Sequence of the target, a YqaJ viral recombinase domain-containing protein from a marine sediment metagenome: MSGETKMWDYLRPKLKPYGHFERIESHETSVGTPDVSYCIEGYCNHLELKYTEKERGCVLRPSQSAWFRNRCRAKGQPWLLLHANIRQTRGYCLIPGTNVPGLVHTKDVKEWLHKGIMIWEGKIIIEQLVTFLGTYLMVSREGSDGKEKEESSGLILPSHIKRN

Sequence of the starting 74-residue minibinder: SKDEEISNFLRHALRFLAGQGPAEADRGLVRVARYLKRQGMTAEQAVDRAMKTAKEQKDKDLQRRLAEIKKTFR

This is the structural model for those sequences.
């Protein structure tokens, strides 16, 4: 059983209460589609899982790098979650998709950790992970005429967020 | 401690949102507020807690956005 499979088996039951999470298995190794497709309260996206027990065991395939690059150029925000189980480095690191393509050039866990936006030492806190996975909803409506679609959408909390 | 976990999360989440465009930051703040509510905070407490973090980070833009959210509490 691969480290990514063990990682998924651990994460899957913990993620299930927050949305729909499905592991994608591709028939073609040239396809760089991330391991996990998910939807959290209408926000649908992708999460790649990576596992290492070695300081130089972080491997991003070129097809995975290309997939992330193409998705980010289309204004998506896919994620990569690294689980490092190394004697002096144990924990999880969440890497935003814009920082992922360059990881193809290095197997060094320290360089991967440097590209993360959140690190959990030891045990991952699932509610924090879910908050990130559902936070980055990128919808660009910059028209072909160049007008900024930015609305005056204040920072008003949606009505479905209950107040005490 | 739980308080330290929340503080650490807020520092990272708000720093990430500071690098986003306005619409993305607004949506991200909504999800951060939801997380804080699940930790037992009221909406007002959540905004005040995020404001404290934004001030510690010296992020004037985020402070302004949070202040606008707080105005809706009347």
């Amino acid at each position: 059983m691969s480290g990514e499979t063990k990682m998924w088996d651990y994460l899957r039951p913990k993620l299930k209460p927050y949305g729909h999470f499905e592991r994608i298995e591709s028939h073609e190794t040239s396809v760089g589609t991330p391991d996990v497709s998910y939807c959290i309260e209408g926000y649908c996206n992708h999460l790649e899982l990576k596992y290492t027990e070695k300081e130089r065991g972080c491997v991003l395939r070129p097809s995975q790098s290309a997939w992330f690059r193409n998705r980010c150029r289309a204004k998506g925000q896919p994620w990569l979650l690294l689980h490092a189980n190394i004697r002096q480095t144990r924990g999880y690191c969440l890497i935003p998709g814009t920082n992922v393509p360059g990881l193809v050039h290095t197997k060094d866990v320290k360089e991967w950790l440097h590209k993360g936006i959140m690190i959990w030492e030891g045990k991952i806190i699932i509610e924090q992970l879910v908050t990130f996975l559902g936070t980055y909803l990128m919808v660009s409506r910059e028209g072909s005429d160049g007008k900024e679609k930015e609305e005056s959408s204040g920072l008003i909390l949606p009505s479905h967020i209950k107040r005490n | 401690s739980k308080d330290e976990e929340i503080s650490n999360f807020l520092r990272h989440a708000l720093r990430f949102l500071a690098g986003q465009g306005p619409a993305e930051a607004d949506r991200g703040l909504v999800r951060v507020a939801r997380y804080l509510k699940r930790q037992g905070m009221t909406a007002e407490q959540a905004v005040d807690r995020a404001m404290k973090t934004a001030k510690e980070q010296k992020d004037k833009d985020l402070q302004r956005r949070l202040a606008e959210i707080k105005k809706t509490f009347r």

The site centred on a target helix bearing Glu127, Gln128, Thr131, Phe132 and Gly134, flanked by Ile117 and Met118 on a strand and by loops carrying Glu41 and Tyr136. The binder met it with its first two helices. All structures and binding outcomes here were predicted by modelling, not measured. Each variant was built on and compared with the template, the best binder up to that point.

Replacing glutamate 5 with phenylalanine and arginine 31 with alanine was predicted to destabilize the complex. Glu5 had rested on the target's Ile125, while Arg31 had formed a salt bridge with target Glu41 and a hydrogen bond to the Gly134 backbone. Alanine could supply neither bond, but the variant had no reliable pose and either replacement could have been responsible.

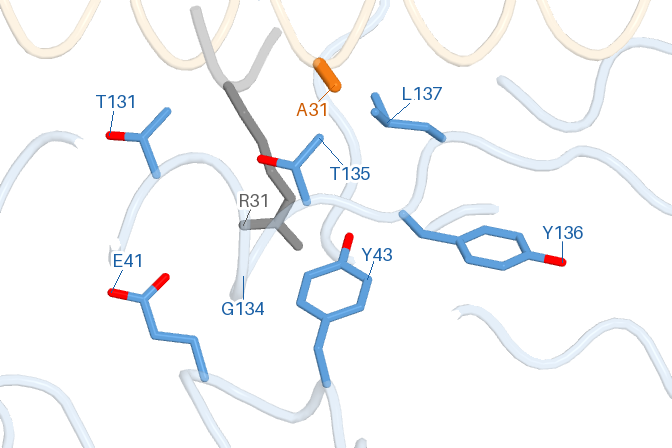
Arginine 31 to alanine near Glu41, Thr131 and Gly134, with the old side chain gray, the new one orange and target residues blue. Dashes in these pictures mark polar contacts in a single prediction; the text goes by what most predictions agree on, which may be fewer bonds.

The variant with phenylalanine 9 to leucine and leucine 66 to proline was also predicted to destabilize the complex, and could not be placed with confidence. Phe9, in the first helix, had packed against the target's Gln128, Thr131 and Phe132, which leucine might cover less fully. Leu66 had no lasting target contact, but a proline could have disrupted the binder's fourth helix.

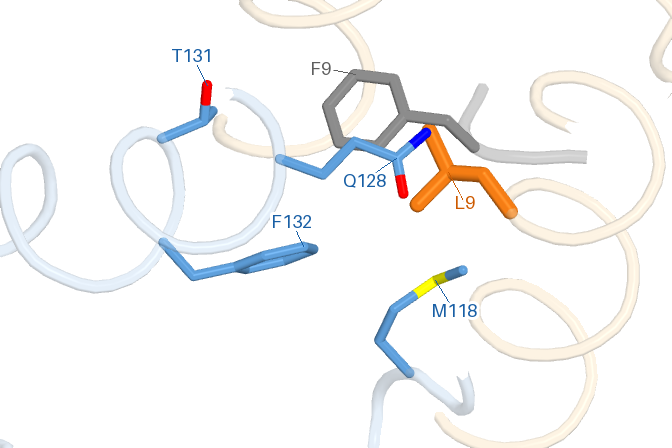
Phenylalanine 9 to leucine beside target Gln128, Thr131 and Phe132.

Phenylalanine 9 to asparagine, with arginine 34 to serine, was predicted to destabilize the complex greatly. No dependable pose emerged. A small amide presumably made a poor substitute for the ring against the target's Phe132, and serine could not reproduce Arg34's salt bridge to target Glu41.

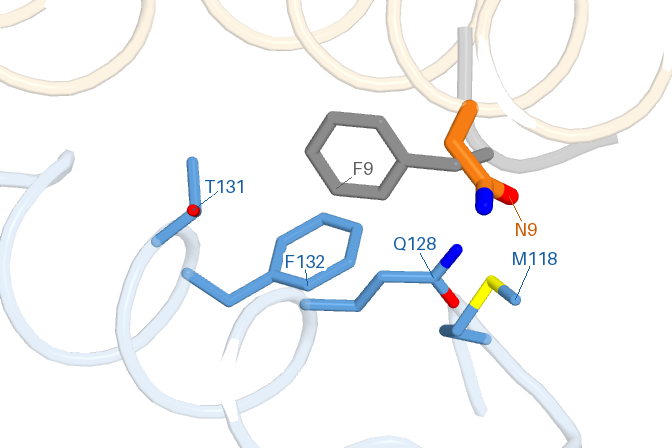
Phenylalanine 9 to asparagine, laid onto the template's pose, near target Gln128, Thr131 and Phe132.

Arginine 65 to glutamine and leucine 66 to valine left the predicted stability about the same, and the template was retained. Neither of these fourth-helix positions held a steady target contact before or after. The binder shifted, its Arg27 gaining a hydrogen bond to target Tyr43 and its Glu24 leaving target Met138.

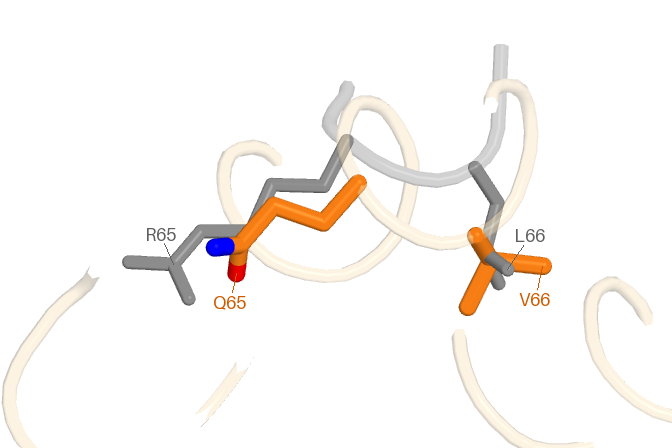
Arginine 65 to glutamine and leucine 66 to valine, overlaid in the new pose, with no target residue close enough to draw.

Combining phenylalanine 9 to aspartate with arginine 38 to methionine gave a large predicted destabilization. The modelling settled on no clear pose. Aspartate put a charge where the ring had packed, probably at a cost in lost hydration, and methionine removed the charge with which Arg38 had paired with the target's Glu127.

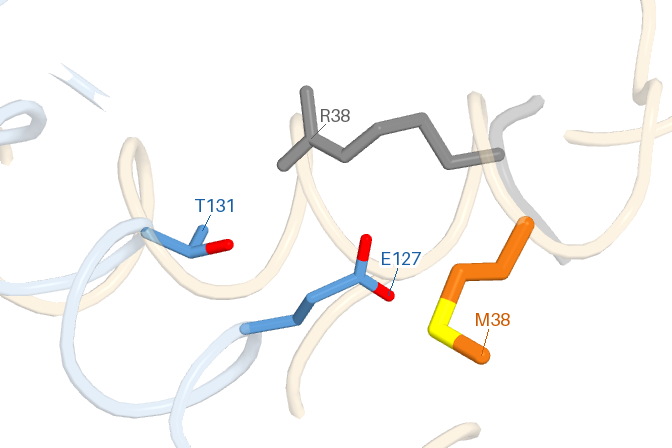
Arginine 38 to methionine, laid onto the template's pose, beside target Glu127 and Thr131.

Aspartate 26 to asparagine, in the second helix, made little difference to predicted stability and was not kept. Asp26 had no persistent partner, and asparagine only grazed the target's Leu155. In a shifted pose, binder Gln20 bonded to the backbone of target Leu137 and binder Arg27 lay against target Tyr43, with no evident net benefit.

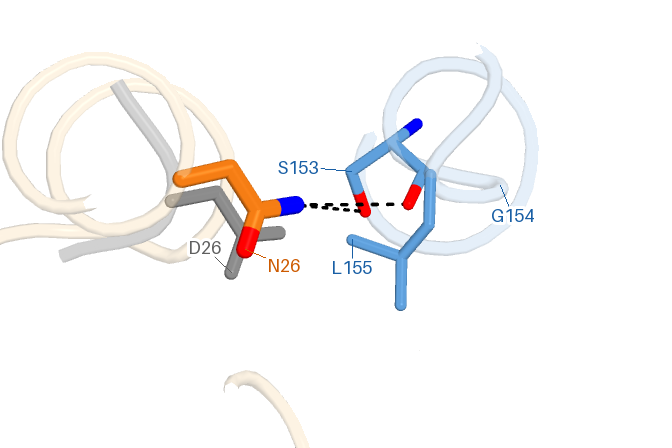
Aspartate 26 to asparagine near target Ser153, Gly154 and Leu155.

Changing aspartate 26 to arginine and valine 32 to alanine was predicted to destabilize the complex, leaving the pose uncertain. Val32 had only brushed the target's Thr131 and Asp26 had held nothing steadily, so the old contacts did not explain the result.

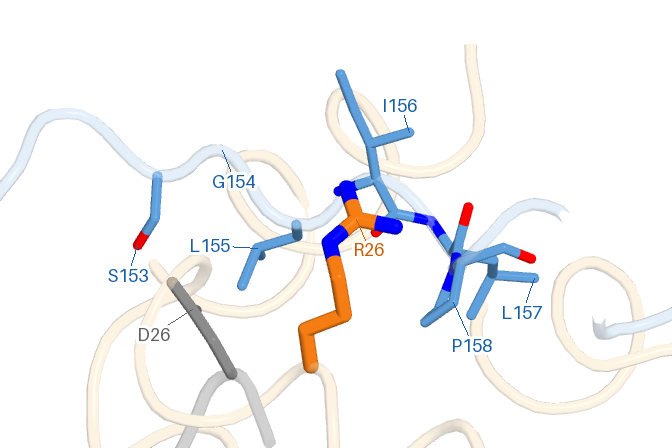
Aspartate 26 to arginine, laid onto the template's pose, near target residues Ser153 to Pro158.

With arginine 31 to tyrosine and arginine 65 to phenylalanine, predicted stability was essentially unchanged, so the template stood. Tyr31 traded the salt bridge for a hydrogen bond to target Glu41 and packed on Ile40, Glu41, Thr131 and Gly134, suggesting that a ring could stand in for the charge. Phe65 had no steady partner. As the pose moved, binder Arg27 bonded to the target backbone at Ile40 and Gly134, while binder Glu24 lost target Tyr136.

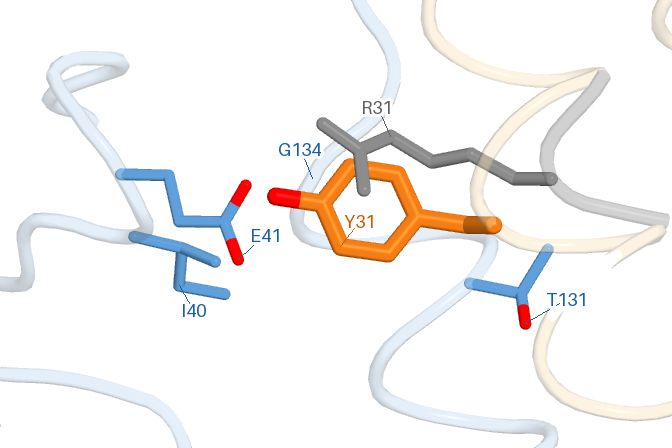
Arginine 31 to tyrosine, overlaid in the new pose, among target Ile40, Glu41, Thr131 and Gly134.

Phenylalanine 16 to leucine, paired with lysine 37 to glutamate, was predicted to be roughly neutral and was not adopted. Phe16 had packed on the target's Trp79, Ile117 and Tyr136; in a shifted pose, leucine kept Ile117 and met Phe132 and Leu137 instead. Glu37 gave up lysine's hydrogen bond to the backbone of target Lys162. Neither the ring nor that bond appeared essential.

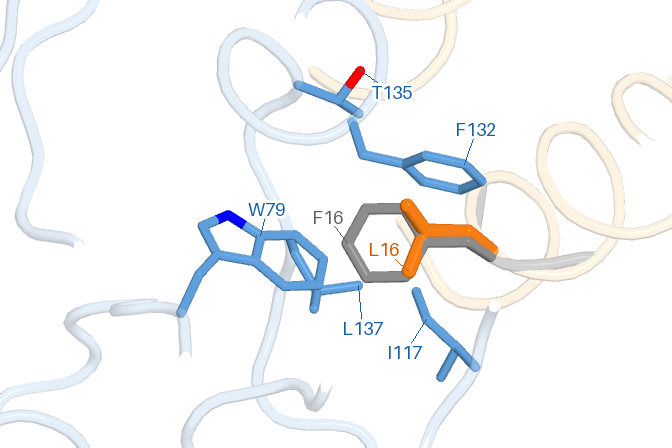
Phenylalanine 16 to leucine, overlaid in the new pose, with target Trp79, Ile117, Phe132 and Leu137.

The replacements glutamate 24 to leucine and tyrosine 35 to asparagine were predicted to destabilize the complex. Glu24 had lain against the target's Tyr136 and Met138, and Tyr35 had covered Glu127 and Gln128 while hydrogen bonding to the latter. Both ends of the second helix changed together and no trustworthy pose resulted, so the cause stayed open.

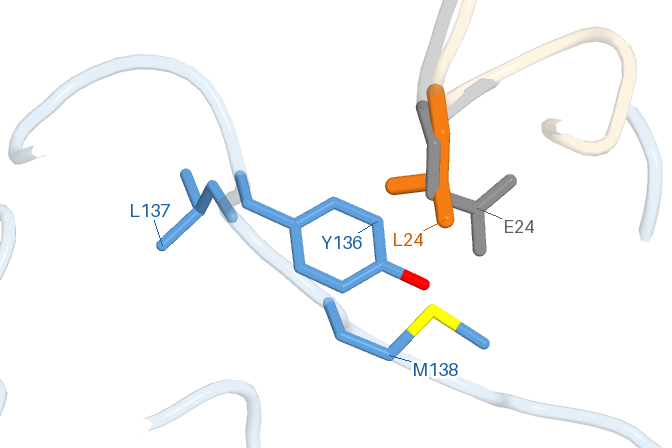
Glutamate 24 to leucine, laid onto the template's pose, beside target Tyr136, Leu137 and Met138.

Arginine 27 to methionine together with leucine 29 to lysine was predicted to destabilize the complex, again without a well-defined pose. Arg27 had merely skimmed the target's Met138, and Leu29 had no stable target contact. Methionine could not make the hydrogen bonds Arg27 had formed in other variants, and lysine may have disturbed the binder's own packing, but both explanations were tentative.

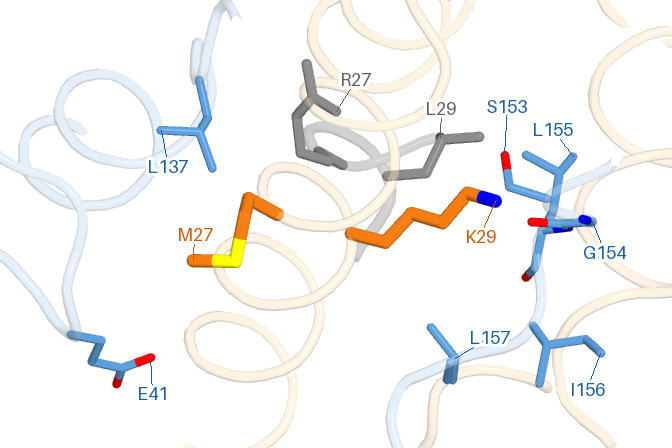
Arginine 27 to methionine and leucine 29 to lysine, laid onto the template's pose, near target Glu41, Leu137 and Leu155.

Tyrosine 35 to phenylalanine, on its own, was predicted to destabilize the complex, and the binder's placement became unreliable. Only a hydroxyl had been removed. Since tyrosine had hydrogen bonded to the target's Gln128, the likely lesson was that a ring alone did not suit the polar surface of Glu127 and Gln128.

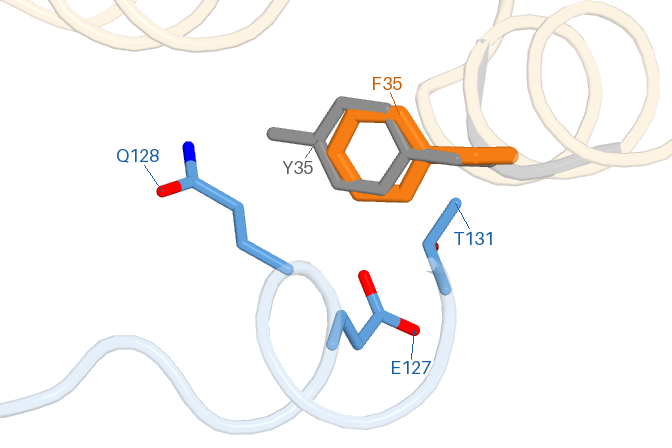
Tyrosine 35 to phenylalanine, laid onto the template's pose, beside target Glu127, Gln128 and Thr131.

Phenylalanine 16 to methionine with arginine 31 to phenylalanine was predicted to stabilize the complex greatly, and this variant became the template. Met16 left the target's Trp79 and Tyr136 to pack on Ile117, Phe132 and Leu137. Phe31 gave up arginine's polar bonds and lay on the target's Ile40, Val130, Thr131 and Gly134, where glycine's lack of a side chain plausibly left room for a flat ring. The binder shifted, its Arg27 bonding to the target backbone at Ile40, Glu41 and Gly134 and its Gln39 losing a hydrogen bond to target Glu127. Neither replacement could take sole credit, and because Leu16 and Tyr31 had made similar contacts without a gain, the size of the effect was only partly explained.

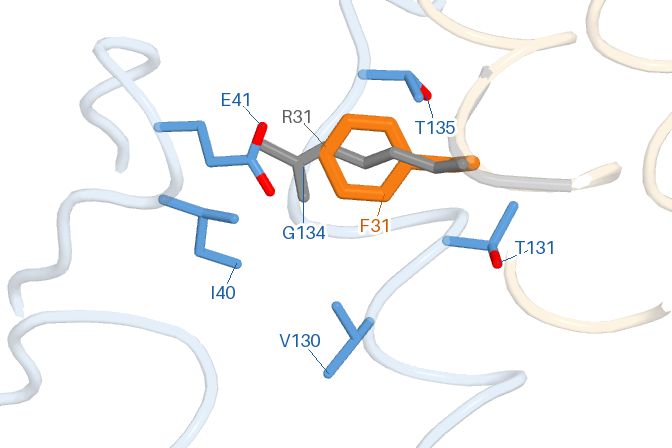
Arginine 31 to phenylalanine, overlaid in the new pose, among target Ile40, Val130, Thr131 and Gly134.

Against this template, glutamine 20 to arginine and glutamate 24 to arginine were predicted to destabilize the complex. Gln20, in the loop after the first helix, had packed on target Leu137 and hydrogen bonded to the Met138 backbone, whereas Arg20 made only glancing contact with Met138. In the altered pose, Arg24 kept target Tyr136 and added Met138, and binder Arg27 reached target Thr135. These additions apparently did not make up for the glutamine's contacts.

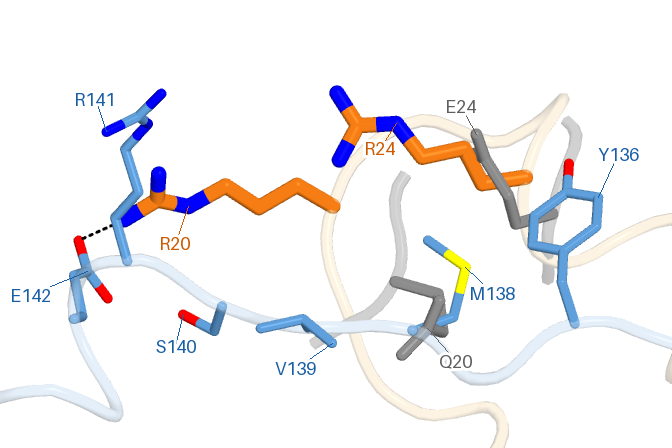
Glutamine 20 to arginine and glutamate 24 to arginine, overlaid in the new pose, near target Tyr136, Met138 and Arg141.

Destabilization was likewise predicted for phenylalanine 31 to methionine with arginine 34 to phenylalanine. Met31 kept the target's Thr131 and Gly134 but no longer reached Ile40 or Val130. Phe34 rested on target Glu41 without being able to pair with its charge. Thinner packing, the lost salt bridge or both could have accounted for the result.

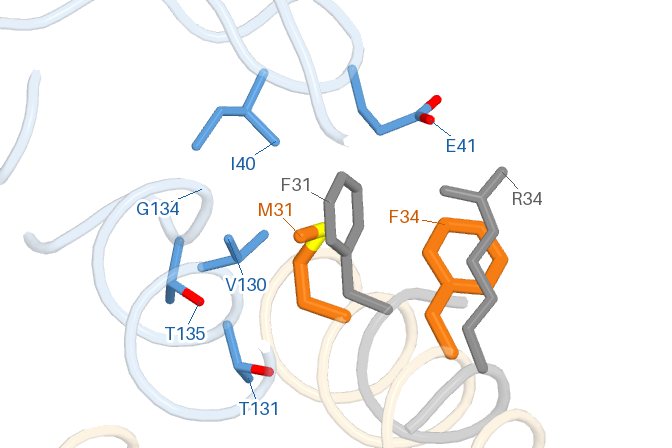
Phenylalanine 31 to methionine and arginine 34 to phenylalanine near target Ile40, Glu41, Val130 and Gly134.

A variant carrying phenylalanine 9 to glutamine and glutamate 24 to aspartate was predicted to destabilize the complex severely, and yielded no credible pose. Aspartate shortened a side chain that had lain on the target's Tyr136. Position 9 was the stronger suspect, since every polar substitute for its ring against target Phe132 had accompanied a large loss, although none was tested alone.

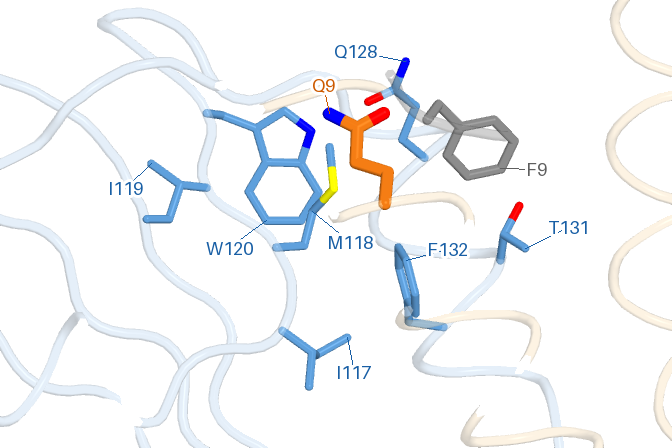
Phenylalanine 9 to glutamine, laid onto the template's pose, near target Met118, Gln128, Thr131 and Phe132.

Tyrosine 35 to serine was predicted to stabilize the complex and was carried into the template. Serine gave up tyrosine's contacts with the target's Gln128, stayed against Glu127 and hydrogen bonded to its backbone. Binder Gln39 now packed on and bonded to Gln128, and binder Phe31 gained target Glu41, though binder Glu5 left target Ile125. Read alongside the phenylalanine variant on the earlier template, this suggested that a hydroxyl mattered more here than a ring, and that a small side chain made room for Gln39.

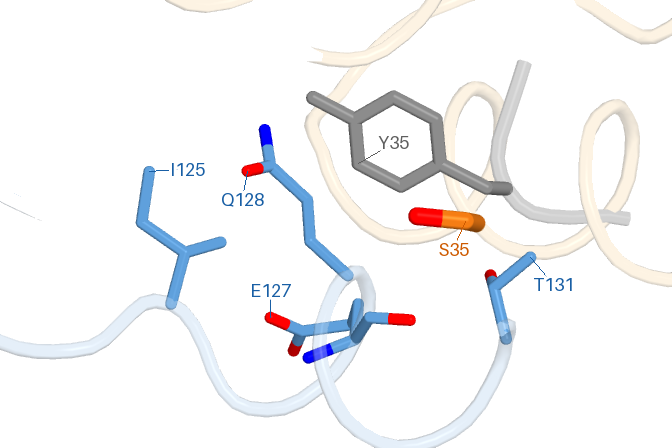
Tyrosine 35 to serine near target Ile125, Glu127, Gln128 and Thr131.

Histidine 12 to alanine with glycine 19 to lysine was predicted to stabilize the complex further, and both were kept. His12 had by then been resting on the target's Leu155; alanine packed on Phe132 instead. Gly19 had no steady contact, whereas lysine formed a salt bridge with target Glu150. Both residues also generally favor helices more than those they replaced, and their contributions could not be separated.

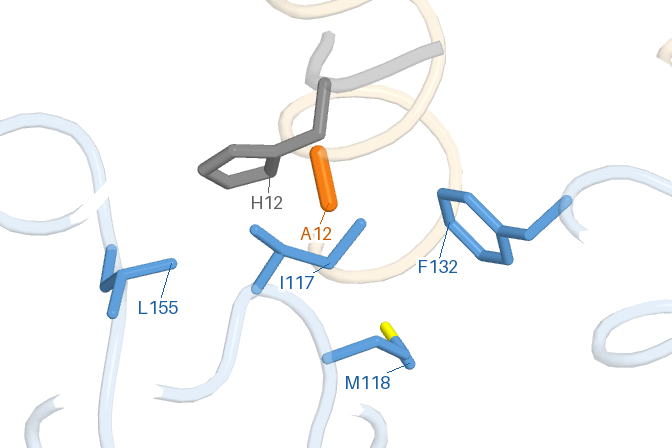
Histidine 12 to alanine near target Ile117, Met118, Phe132 and Leu155.

That variant was the best overall, with this sequence: SKDEEISNFLRAALRMLAKQGPAEADRGLVFVARSLKRQGMTAEQAVDRAMKTAKEQKDKDLQRRLAEIKKTFR

It differed from the start by Ala12, Met16, Lys19, Phe31 and Ser35, and was predicted to form a far more stable complex, with a confidently modelled interface.

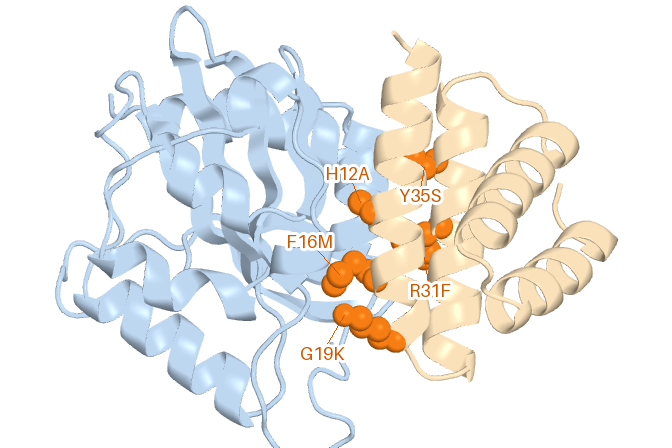
The whole final complex, with the target pale blue, the binder pale orange and the side chains that differ from the start as orange spheres.

For this target, the predictions favored nonpolar packing from both binder helices. In the first, that meant phenylalanine at 9 against the target's Gln128, Thr131 and Phe132, alanines at 12 and 13 against Phe132, and methionine at 16 against Ile117 and Leu137. In the second, it meant phenylalanine at 31 over the target's Ile40, Thr131 and Gly134.

Around this core they favored polar side chains matched to specific partners. Binder Gln20, Arg27 and Ser35 bonded to the target backbone, Gln39 bonded to target Gln128, and Lys19 and Arg34 paired with target Glu150 and Glu41, respectively. The predictions argued against polar or charged residues at 9 and a ring without a hydroxyl at 35. With less certainty, because the replacements came in pairs, they also argued against proline in the fourth helix, alanine or methionine at 31, and giving up Gln20, Arg27 or Arg34.